# Side-chain replacements in a minibinder against a PAS domain

A proline, set in a helical stretch among leucines and charged residues, marks the binding site on the target, a PAS domain-containing protein from a Rhodospirillaceae bacterium. An 83-residue minibinder meets this site with its second and third helices. Every structure and outcome described here is computed rather than measured.

Target sequence: MVTAKVFDVDVDDALRQTLDYWRRLCGQRRMPARKDLNPADIPRLLPKLMLAEVANPTAKTGPNSHAGNATASALVQAPQFRFRLVGTEVTGQFGTELTGLRLSEVDYGAQADAVAALYRRVLDCGEPQFARIDFTLGPGLPVQMEHLLLPLSDDGSHVNMILAVLHCQ

Starting binder sequence: MRRRERRLAELKKLVSDEEFEIILWLLDLGGDPEDAEERLEMAREILERLKDKFSPELIKAILQFIADEVEEEKRRRRRRRRR

Structure prediction before any mutation:
């Protein structure tokens, strides 16, 4: 069970419910496996969820794969993230279908580095990560989007998928 | 346009938003991608839990949709290995 506090501010209930669900699935393990997720458990959360697969998970992480300690040489071969599943509310917020795209193919504008760093931190530390990121999505006013990213591991050691829940404020 | 993307776009027009979210998840439940029987069994178990929200006819149609997509993935994997 993850014992560290993830939120230091009030967040939308969807983020809290998704974190609580992820923690219940962990049980004694550090991370649940992808197949532990059951959409019948959380049907009302599904529109806000995404699943991202870690492409090339054998691309090297250094001996220190925790806490964001990455060397420059490791970053040259950094893992890619590909969206496997994107909830319909998320699609609506971005105004385009993200399923099948790599993270690097999504136009996050000025926030691209912040988003990439968030995904990489989840991979490196194997712990839930939270951020509020300000976007300009389409022609509208800037919006703040709350991101909670939760690691998944089929072998209990390596993050191979990331569950994300997004809420647009 | 890829076959799955087209079929999902057509399906989205015919079902509710809630039904569509479930179908998206049923296509990728995290089991062994080579084990079609396991994937279909997982989908059936999930739909059984949701039978109060889905008509029997819709459940049957969803299971057929999933079965078709799983079989197509299996055919694609066999083609890649041969070539």
């Amino acid at each position: 069970m993850v014992t560290a506090k993830v939120f230091d501010v009030d967040v939308d209930d969807a983020l809290r419910q998704t974190l609580d669900y992820w923690r219940r699935l962990c049980g004694q393990r550090r991370m649940p496996a992808r197949k532990d997720l059951n959409p019948a458990d959380i049907p009302r959360l599904l529109p806000k969820l995404m699943l991202a697969e870690v492409a090339n998970p054998t691309a090297k992480t250094g001996p220190n794969s925790h806490a964001g300690n990455a060397t420059a040489s490791a970053l040259v071969q950094a893992p890619q993230f590909r969206f496997r599943l994107v909830g319909t509310e998320v699609t609506g917020q971005f105004g385009t279908e993200l399923t099948g795209l790599r993270l690097s193919e999504v136009d996050y504008g000025a926030q691209a580095d912040a988003v990439a760093a968030l995904y990489r931190r989840v991979l490196d530390c194997g712990e839930p990560q939270f951020a509020r990121i300000d976007f300009t999505l389409g022609p509208g006013l800037p919006v703040q989007m709350e991101h909670l990213l939760l690691p998944l591991s089929d072998d209990g050691s390596h993050v191979n998928m990331i569950l994300a829940v997004l809420h647009c404020q | 346009m890829r076959r799955r993307e087209r079929r999902l776009a057509e399906l989205k027009k015919l079902v509710s938003d809630e039904e569509f979210e479930i179908i998206l998840w049923l296509l990728d439940l995290g089991g062994d991608p080579e084990d079609a029987e396991e994937r279909l069994e997982m989908a059936r178990e999930i739909l059984e839990r949701l039978k109060d929200k889905f008509s029997p006819e819709l459940i049957k149609a969803i299971l057929q949709f999933i079965a078709d997509e799983v079989e197509e993935e299996k055919r694609r994997r066999r083609r890649r290995r041969r070539r």

The proline, target Pro39, initially touches binder Ile22, Trp25, Leu29 and Ile46. Each round applies one or two replacements to the baseline, meaning the best design so far, and is judged against it.

Round 1. If the binder undergoes the replacements Asp28 to Glu and Met42 to Gln, its complex with the target is predicted to form much less readily. In helix 2, Glu28 keeps the salt bridge to target Arg84 and adds one to target Arg34, but its backbone no longer hydrogen-bonds to Arg34. In helix 3, Gln42 gives up the methionine's contact with target Lys35, which also loses its salt bridge to binder Glu38. Either replacement could be responsible, and neither is kept.

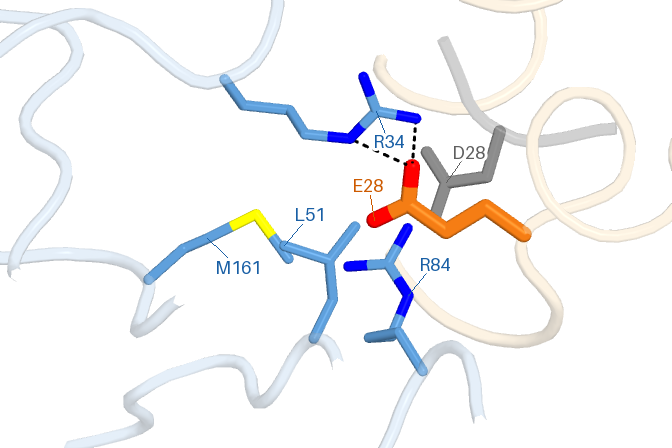
Asp28 to Glu near target Arg34, Leu51 and Arg84, with the old side chain in gray, the new one in orange and target residues in blue. Here and below, any dashes link polar atoms that lie close in one sampled model; some don't hold up in repeat predictions, and the text doesn't count them.

Round 2. For the variant with Trp25 to Phe and Arg49 to Gln, the computed verdict is a severely impaired binder. Trp25, in helix 2, lies against target Arg34, Leu37, Pro39, Leu46, Leu49, Leu51 and Leu85, whereas the smaller phenyl ring misses Leu49 and Leu51. In helix 3, Gln49 trades the arginine's contact with target Ala40 and salt bridge to Asp41 for a hydrogen bond to target Asn38. Both reduced burial and the lost charge pair may contribute.

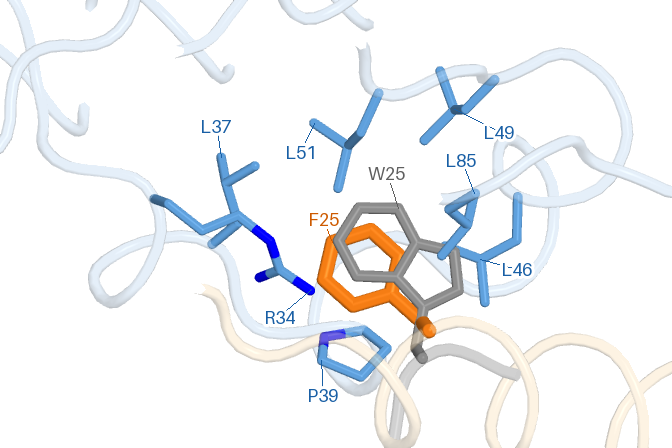
Trp25 to Phe among target Arg34, Leu37, Pro39, Leu46, Leu49, Leu51 and Leu85.

Round 3. Calculations indicate that Leu24 to His strongly disfavors complex formation. The helix 2 leucine only grazes Leu85 and Val86 on a target strand, while the histidine settles against Leu85, as does binder Asp28. These added contacts do not explain the decline. The starting design remains the baseline.

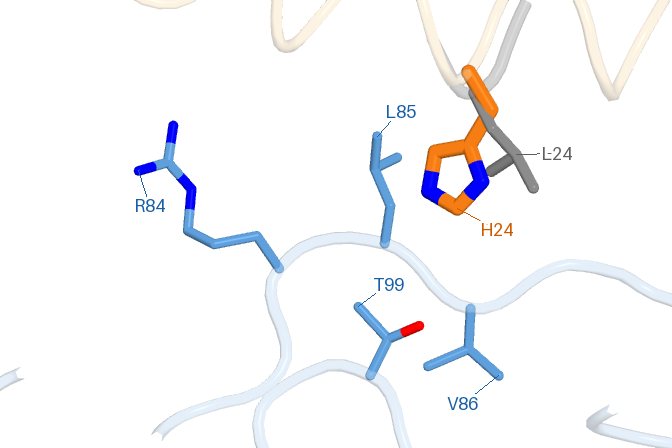
Leu24 to His beside target Arg84, Leu85, Val86 and Thr99.

Round 4. As for Gly30 to Pro, the binder ends up binding better in the prediction. Gly30, in the loop between helices 2 and 3, has only a glancing contact with target Arg34 and Lys35, and the proline ring rests on both. The extra surface, perhaps with a stiffer loop, appears to outweigh the loss of contacts from binder Glu38 to target Lys35 and from binder Ile46 to target Asn38. Pro30 is carried forward.

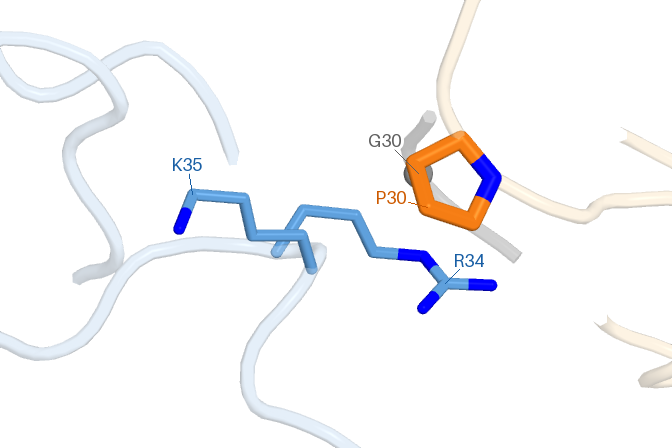
Gly30 to Pro next to target Arg34 and Lys35.

Round 5. What Glu21 to Met and Leu24 to Arg together produce is tighter predicted binding. Met21, in helix 2, gives up the glutamate's hydrogen bonds to target Thr88, but still touches target Leu46, Pro47 and Thr88 and adds Gly87. An uncharged side chain plausibly suits this largely nonpolar patch. Arg24 leans on target Leu85, binder Asp17 now hydrogen-bonds to target Thr88, and binder Glu18 meets target Pro43, although Trp25 draws away from target Leu49 and Leu51. The two replacements cannot be credited separately, and both enter the baseline.

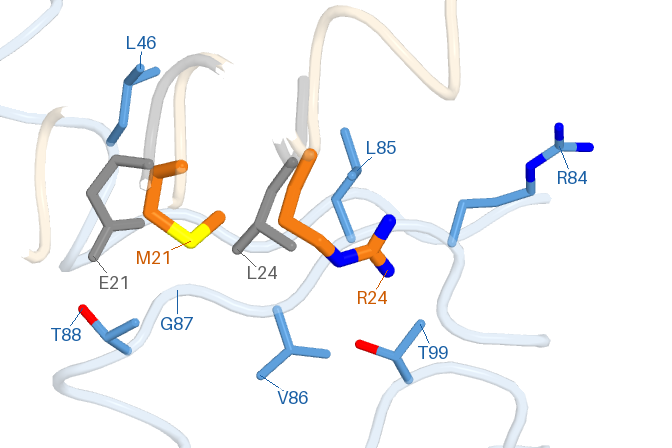
Glu21 to Met and Leu24 to Arg, with target Leu46, Leu85, Gly87 and Thr88.

Round 6. With Leu50 to Met, the complex is expected to form less readily. The helix 3 leucine touches target Ala40, and methionine keeps that contact while extending to target Pro43. The contacts alone offer no reason for the decline, though ordering a more flexible side chain may carry a cost. Leu50 stays.

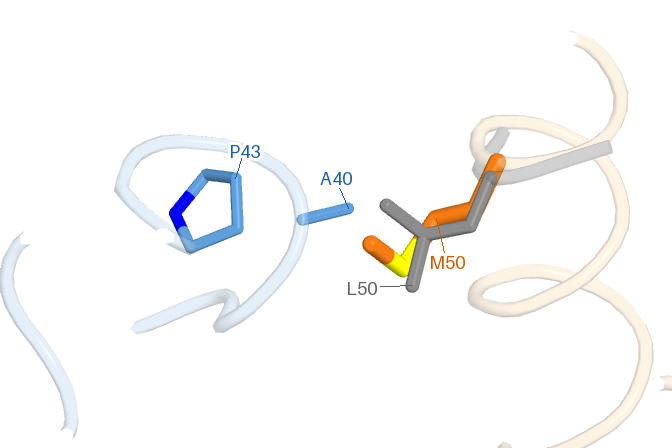
Leu50 to Met beside target Ala40 and Pro43.

Round 7. The variant carrying Ile22 to Val and Trp25 to Arg is modelled as a greatly impaired binder. In the baseline, both helix 2 residues cover target Pro39 and Leu46, and the tryptophan also reaches target Arg34, Leu37 and Leu85. The variant cannot be placed reliably on the target, so its contacts are unknown. A charge in this mostly hydrophobic pocket is a likely difficulty, but this round alone does not separate the replacements.

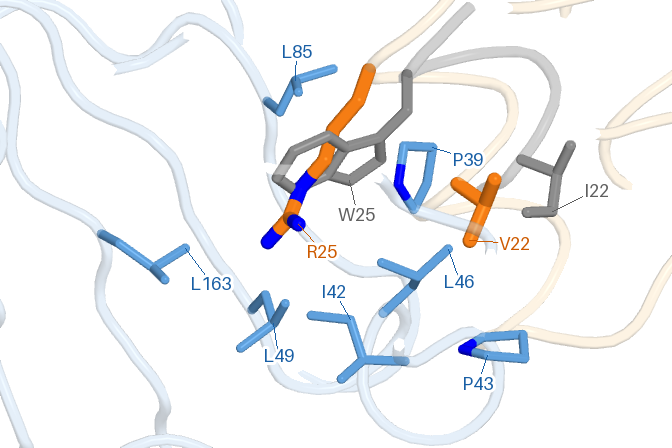
Ile22 to Val and Trp25 to Arg, with the variant laid onto the baseline pose near target Pro39, Leu46, Leu49 and Leu85.

Round 8. By calculation, Phe20 to Arg heavily disfavors association with the target. The phenyl ring in helix 2 lies against target Thr88, whereas arginine finds no lasting partner, and the hydrogen bond from binder Asp17 to that threonine disappears. A new salt bridge from binder Asp28 to target Arg34 does not compensate. The ring probably helps seat this end of the helix.

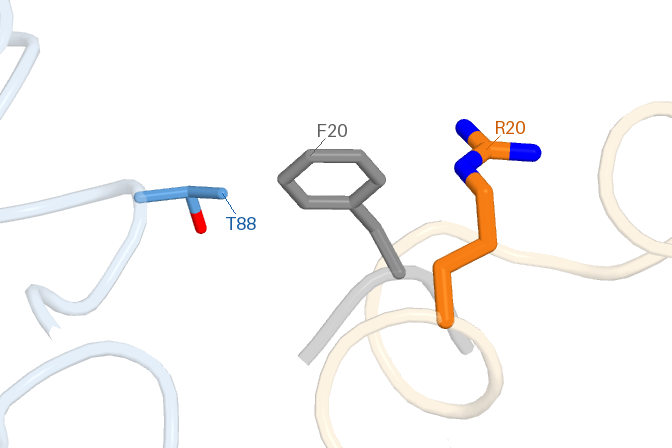
Phe20 to Arg next to target Thr88.

Round 9. After Arg49 to His, the binder is predicted to bind far worse. Arginine reaches across target Ala40 to pair with Asp41, while the shorter, mostly neutral histidine holds no stable contact with the target. Binder Phe20 also leaves target Thr88. Since this replacement is made alone, it suggests that the length and positive charge of Arg49 matter.

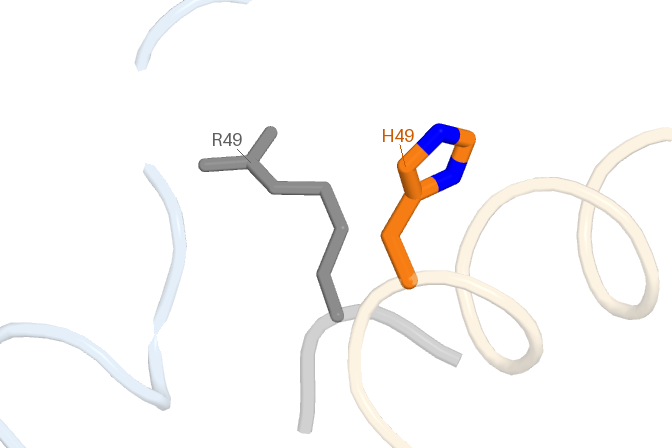
Arg49 to His, with the earlier binder laid onto the new pose and no target residue close enough to be drawn.

Round 10. Asp28 to Ala, combined with Ile46 to Val, produces much weaker modelled binding. Ala28 still touches target Leu85 but has neither the salt bridge to target Arg84 nor the backbone hydrogen bond to target Arg34. Binder Asp17 and Phe20 both lose target Thr88. In helix 3, Val46 preserves the isoleucine's contact with target Pro39, so position 28 is the likelier cause, although it is not isolated here.

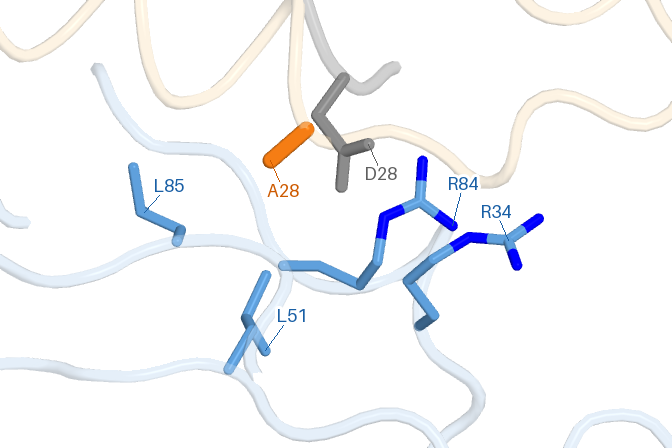
Asp28 to Ala among target Arg34, Leu51, Arg84 and Leu85.

Round 11. If the binder takes Ile22 to Leu, the complex is predicted to form about as readily as before. Leucine retains the contact with target Pro39 and loses target Leu46, while binder Glu18 gains target Pro47 and binder Trp25 regains target Leu49. These small shifts in packing may offset one another. The baseline keeps Ile22.

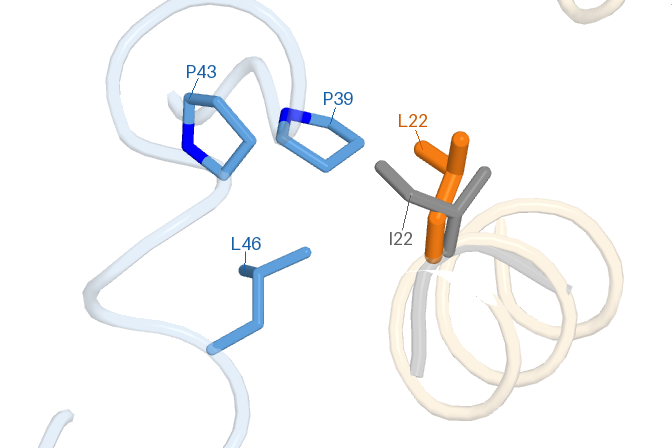
Ile22 to Leu beside target Pro39, Pro43 and Leu46.

Round 12. For Met21 to Trp with Trp25 to Pro, the predicted verdict is a much poorer binder. The original pair covers a target surface that includes Pro39, Leu46, Pro47, Leu85 and Thr88, and no dependable arrangement emerges for the variant. Proline removes the large ring and may distort helix 2, while tryptophan at position 21 may be too bulky. Their effects cannot be told apart.

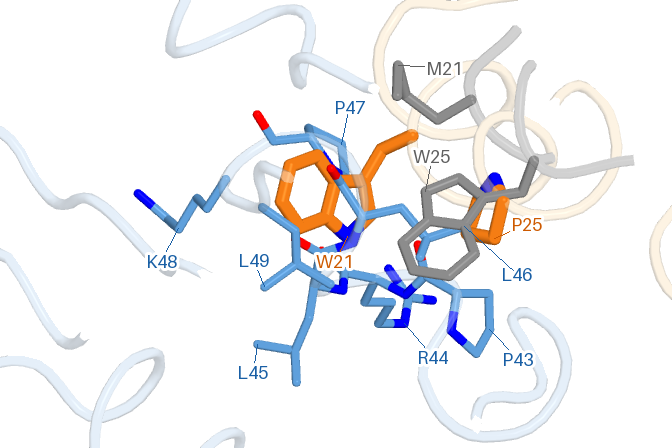
Met21 to Trp and Trp25 to Pro, with the variant superimposed on the baseline pose near target Pro43, Leu46, Pro47 and Leu49.

Round 13. Calculations indicate that Pro30 to Ile with Arg49 to Leu sharply disfavors the complex. The binder loop loses the proline's hold on target Arg34 and Lys35, and the backbone of binder Asp28 no longer hydrogen-bonds to Arg34. Leu49 merely brushes target Asn38, leaving Ala40 and the charge pair with Asp41 behind. Separate parts of the interface are thus disturbed at once, and either could account for the result.

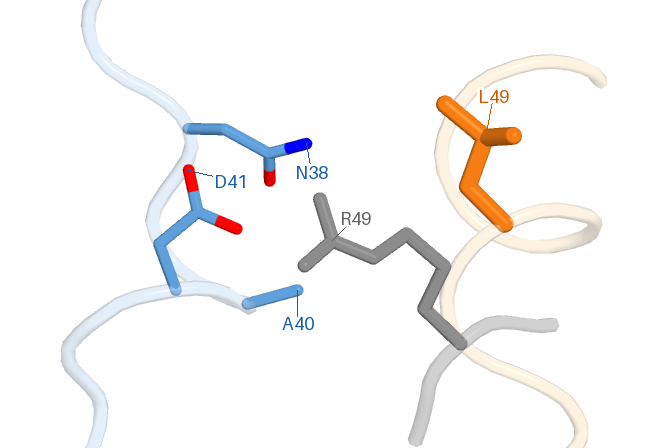
Arg49 to Leu near target Asn38, Ala40 and Asp41.

Round 14. As for Asp28 to Val, the binder ends up binding far worse in the model. Valine keeps the backbone hydrogen bond to target Arg34 and still lies against target Arg84 and Leu85, but it cannot form a salt bridge. Binder Asp17 and Glu18 also lose target Thr88 and Pro43, respectively. With the local packing preserved, the missing carboxylate is the simplest explanation.

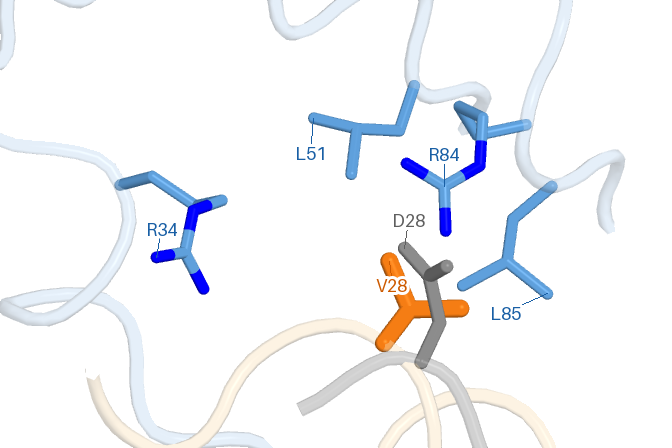
Asp28 to Val with target Arg34, Leu51, Arg84 and Leu85.

Round 15. What Asp28 to His produces is much weaker predicted binding. Histidine retains the backbone hydrogen bond to target Arg34 and the contact with target Leu85, but no longer engages target Arg84. Binder Arg24 gains a salt bridge to target Glu97 and a hydrogen bond to the backbone of target Val86, without restoring the outcome. This again points to the pairing of binder Asp28 with target Arg84.

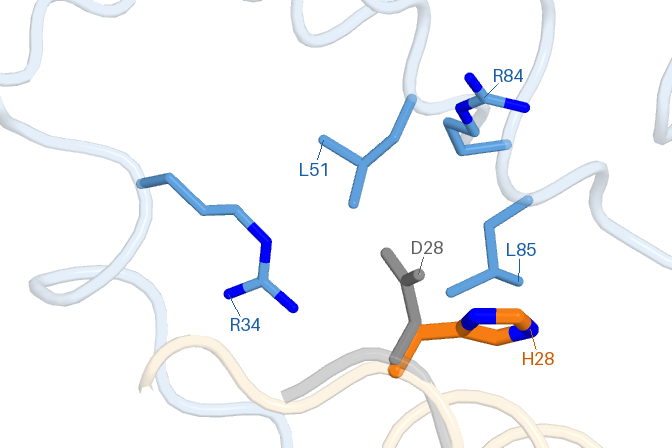
Asp28 to His beside target Arg34, Leu51, Arg84 and Leu85.

Round 16. With Ile22 to Val alone, the complex is expected to form about as readily as that of the baseline. The smaller side chain leaves target Pro39 and only skims target Leu46, while binder Asp28 adds a salt bridge to target Arg34. Position 22 appears tolerant of similar aliphatic residues, which implicates Trp25 to Arg in the large decline of round 7. The baseline is unchanged.

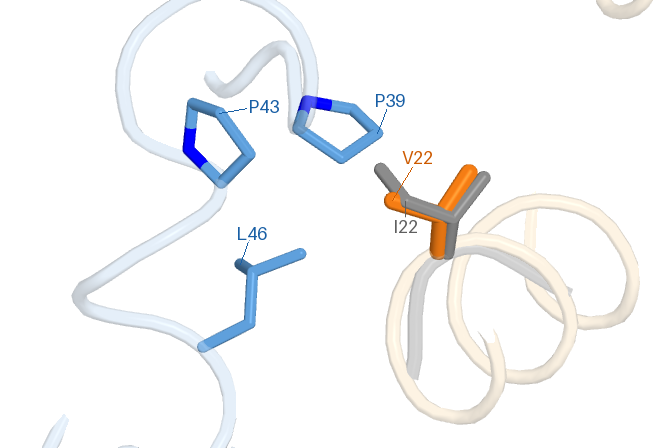
Ile22 to Val near target Pro39, Pro43 and Leu46.

Round 17. The variant with Trp25 to Phe and Ile46 to Val is computed to be a severely impaired binder. Phe25 keeps target Pro39, Leu46 and Leu85 and adds Leu51, but falls short of Arg34 and Leu37. Binder Val46 still touches target Pro39. As in round 2, the smaller ring seems unable to span the pocket, yet neither replacement is tested alone, and Val46 also accompanies the decline in round 10.

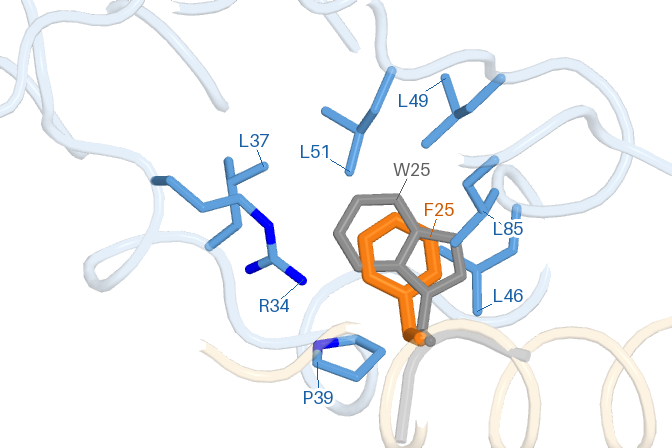
Trp25 to Phe surrounded by target Arg34, Leu37, Pro39, Leu46, Leu51 and Leu85.

Round 18. According to the calculations, Lys53 to Tyr disfavors complex formation. Both side chains lie against target Pro43 from helix 3, and the variant adds a salt bridge between binder Asp28 and target Arg34. The contacts do not account for this result, and Lys53 is retained.

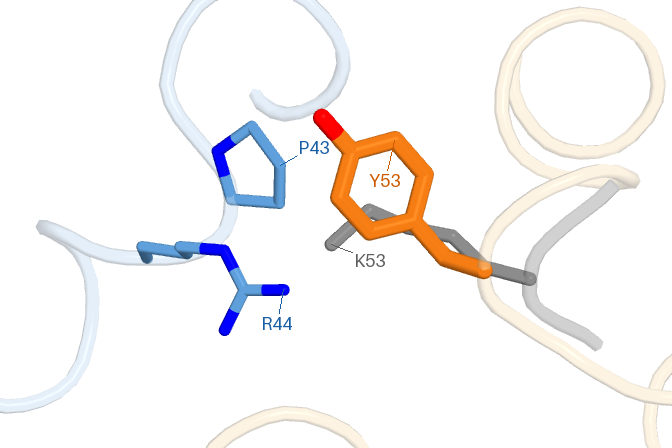
Lys53 to Tyr next to target Pro43 and Arg44.

The best design overall is the one from round 5. It carries Glu21 to Met, Leu24 to Arg and Gly30 to Pro, is predicted to bind better than the starting binder, and has a confidently modelled interface.

Final binder sequence: MRRRERRLAELKKLVSDEEFMIIRWLLDLPGDPEDAEERLEMAREILERLKDKFSPELIKAILQFIADEVEEEKRRRRRRRRR

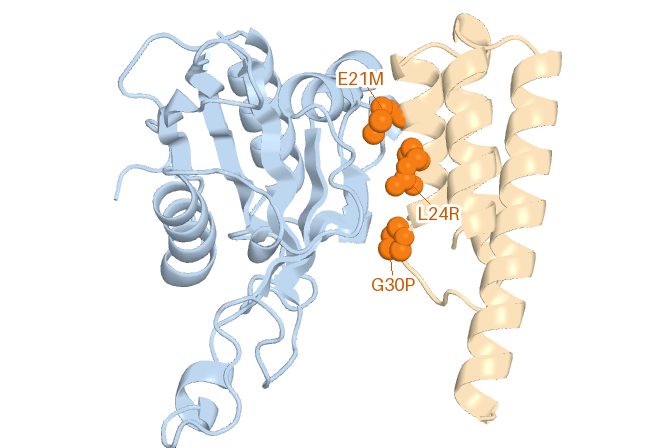
The whole final complex, with the target in pale blue, the binder in pale orange and the side chains that differ from the start as orange spheres.

The predictions favor a binder that fills the target's hydrophobic pocket and pairs with the charges around it. At the center, binder Trp25 supplies a large aromatic surface to target Leu37, Pro39, Leu46 and Leu85. On the rim, they favor a short acidic side chain at binder position 28 for target Arg84, and a long basic one at position 49 for target Asp41. They also favor binder Phe20 against target Thr88, a loop proline at position 30 against target Arg34 and Lys35, and binder Met21 with Arg24, tested only as a pair, over target Leu46, Pro47 and Leu85. Binder position 22 accepts Ile, Leu or Val.

The changes to avoid in the binder, on these predictions, are removing the charge at position 28 or 49, or placing Arg at 20 or 25 or His at 24, with smaller penalties for Met at 50 and Tyr at 53. Every variant lacking Trp25 fares far worse, although each carries a second replacement. Added contacts are not sufficient in themselves, since several variants gain packing or a salt bridge and are still predicted to bind more weakly.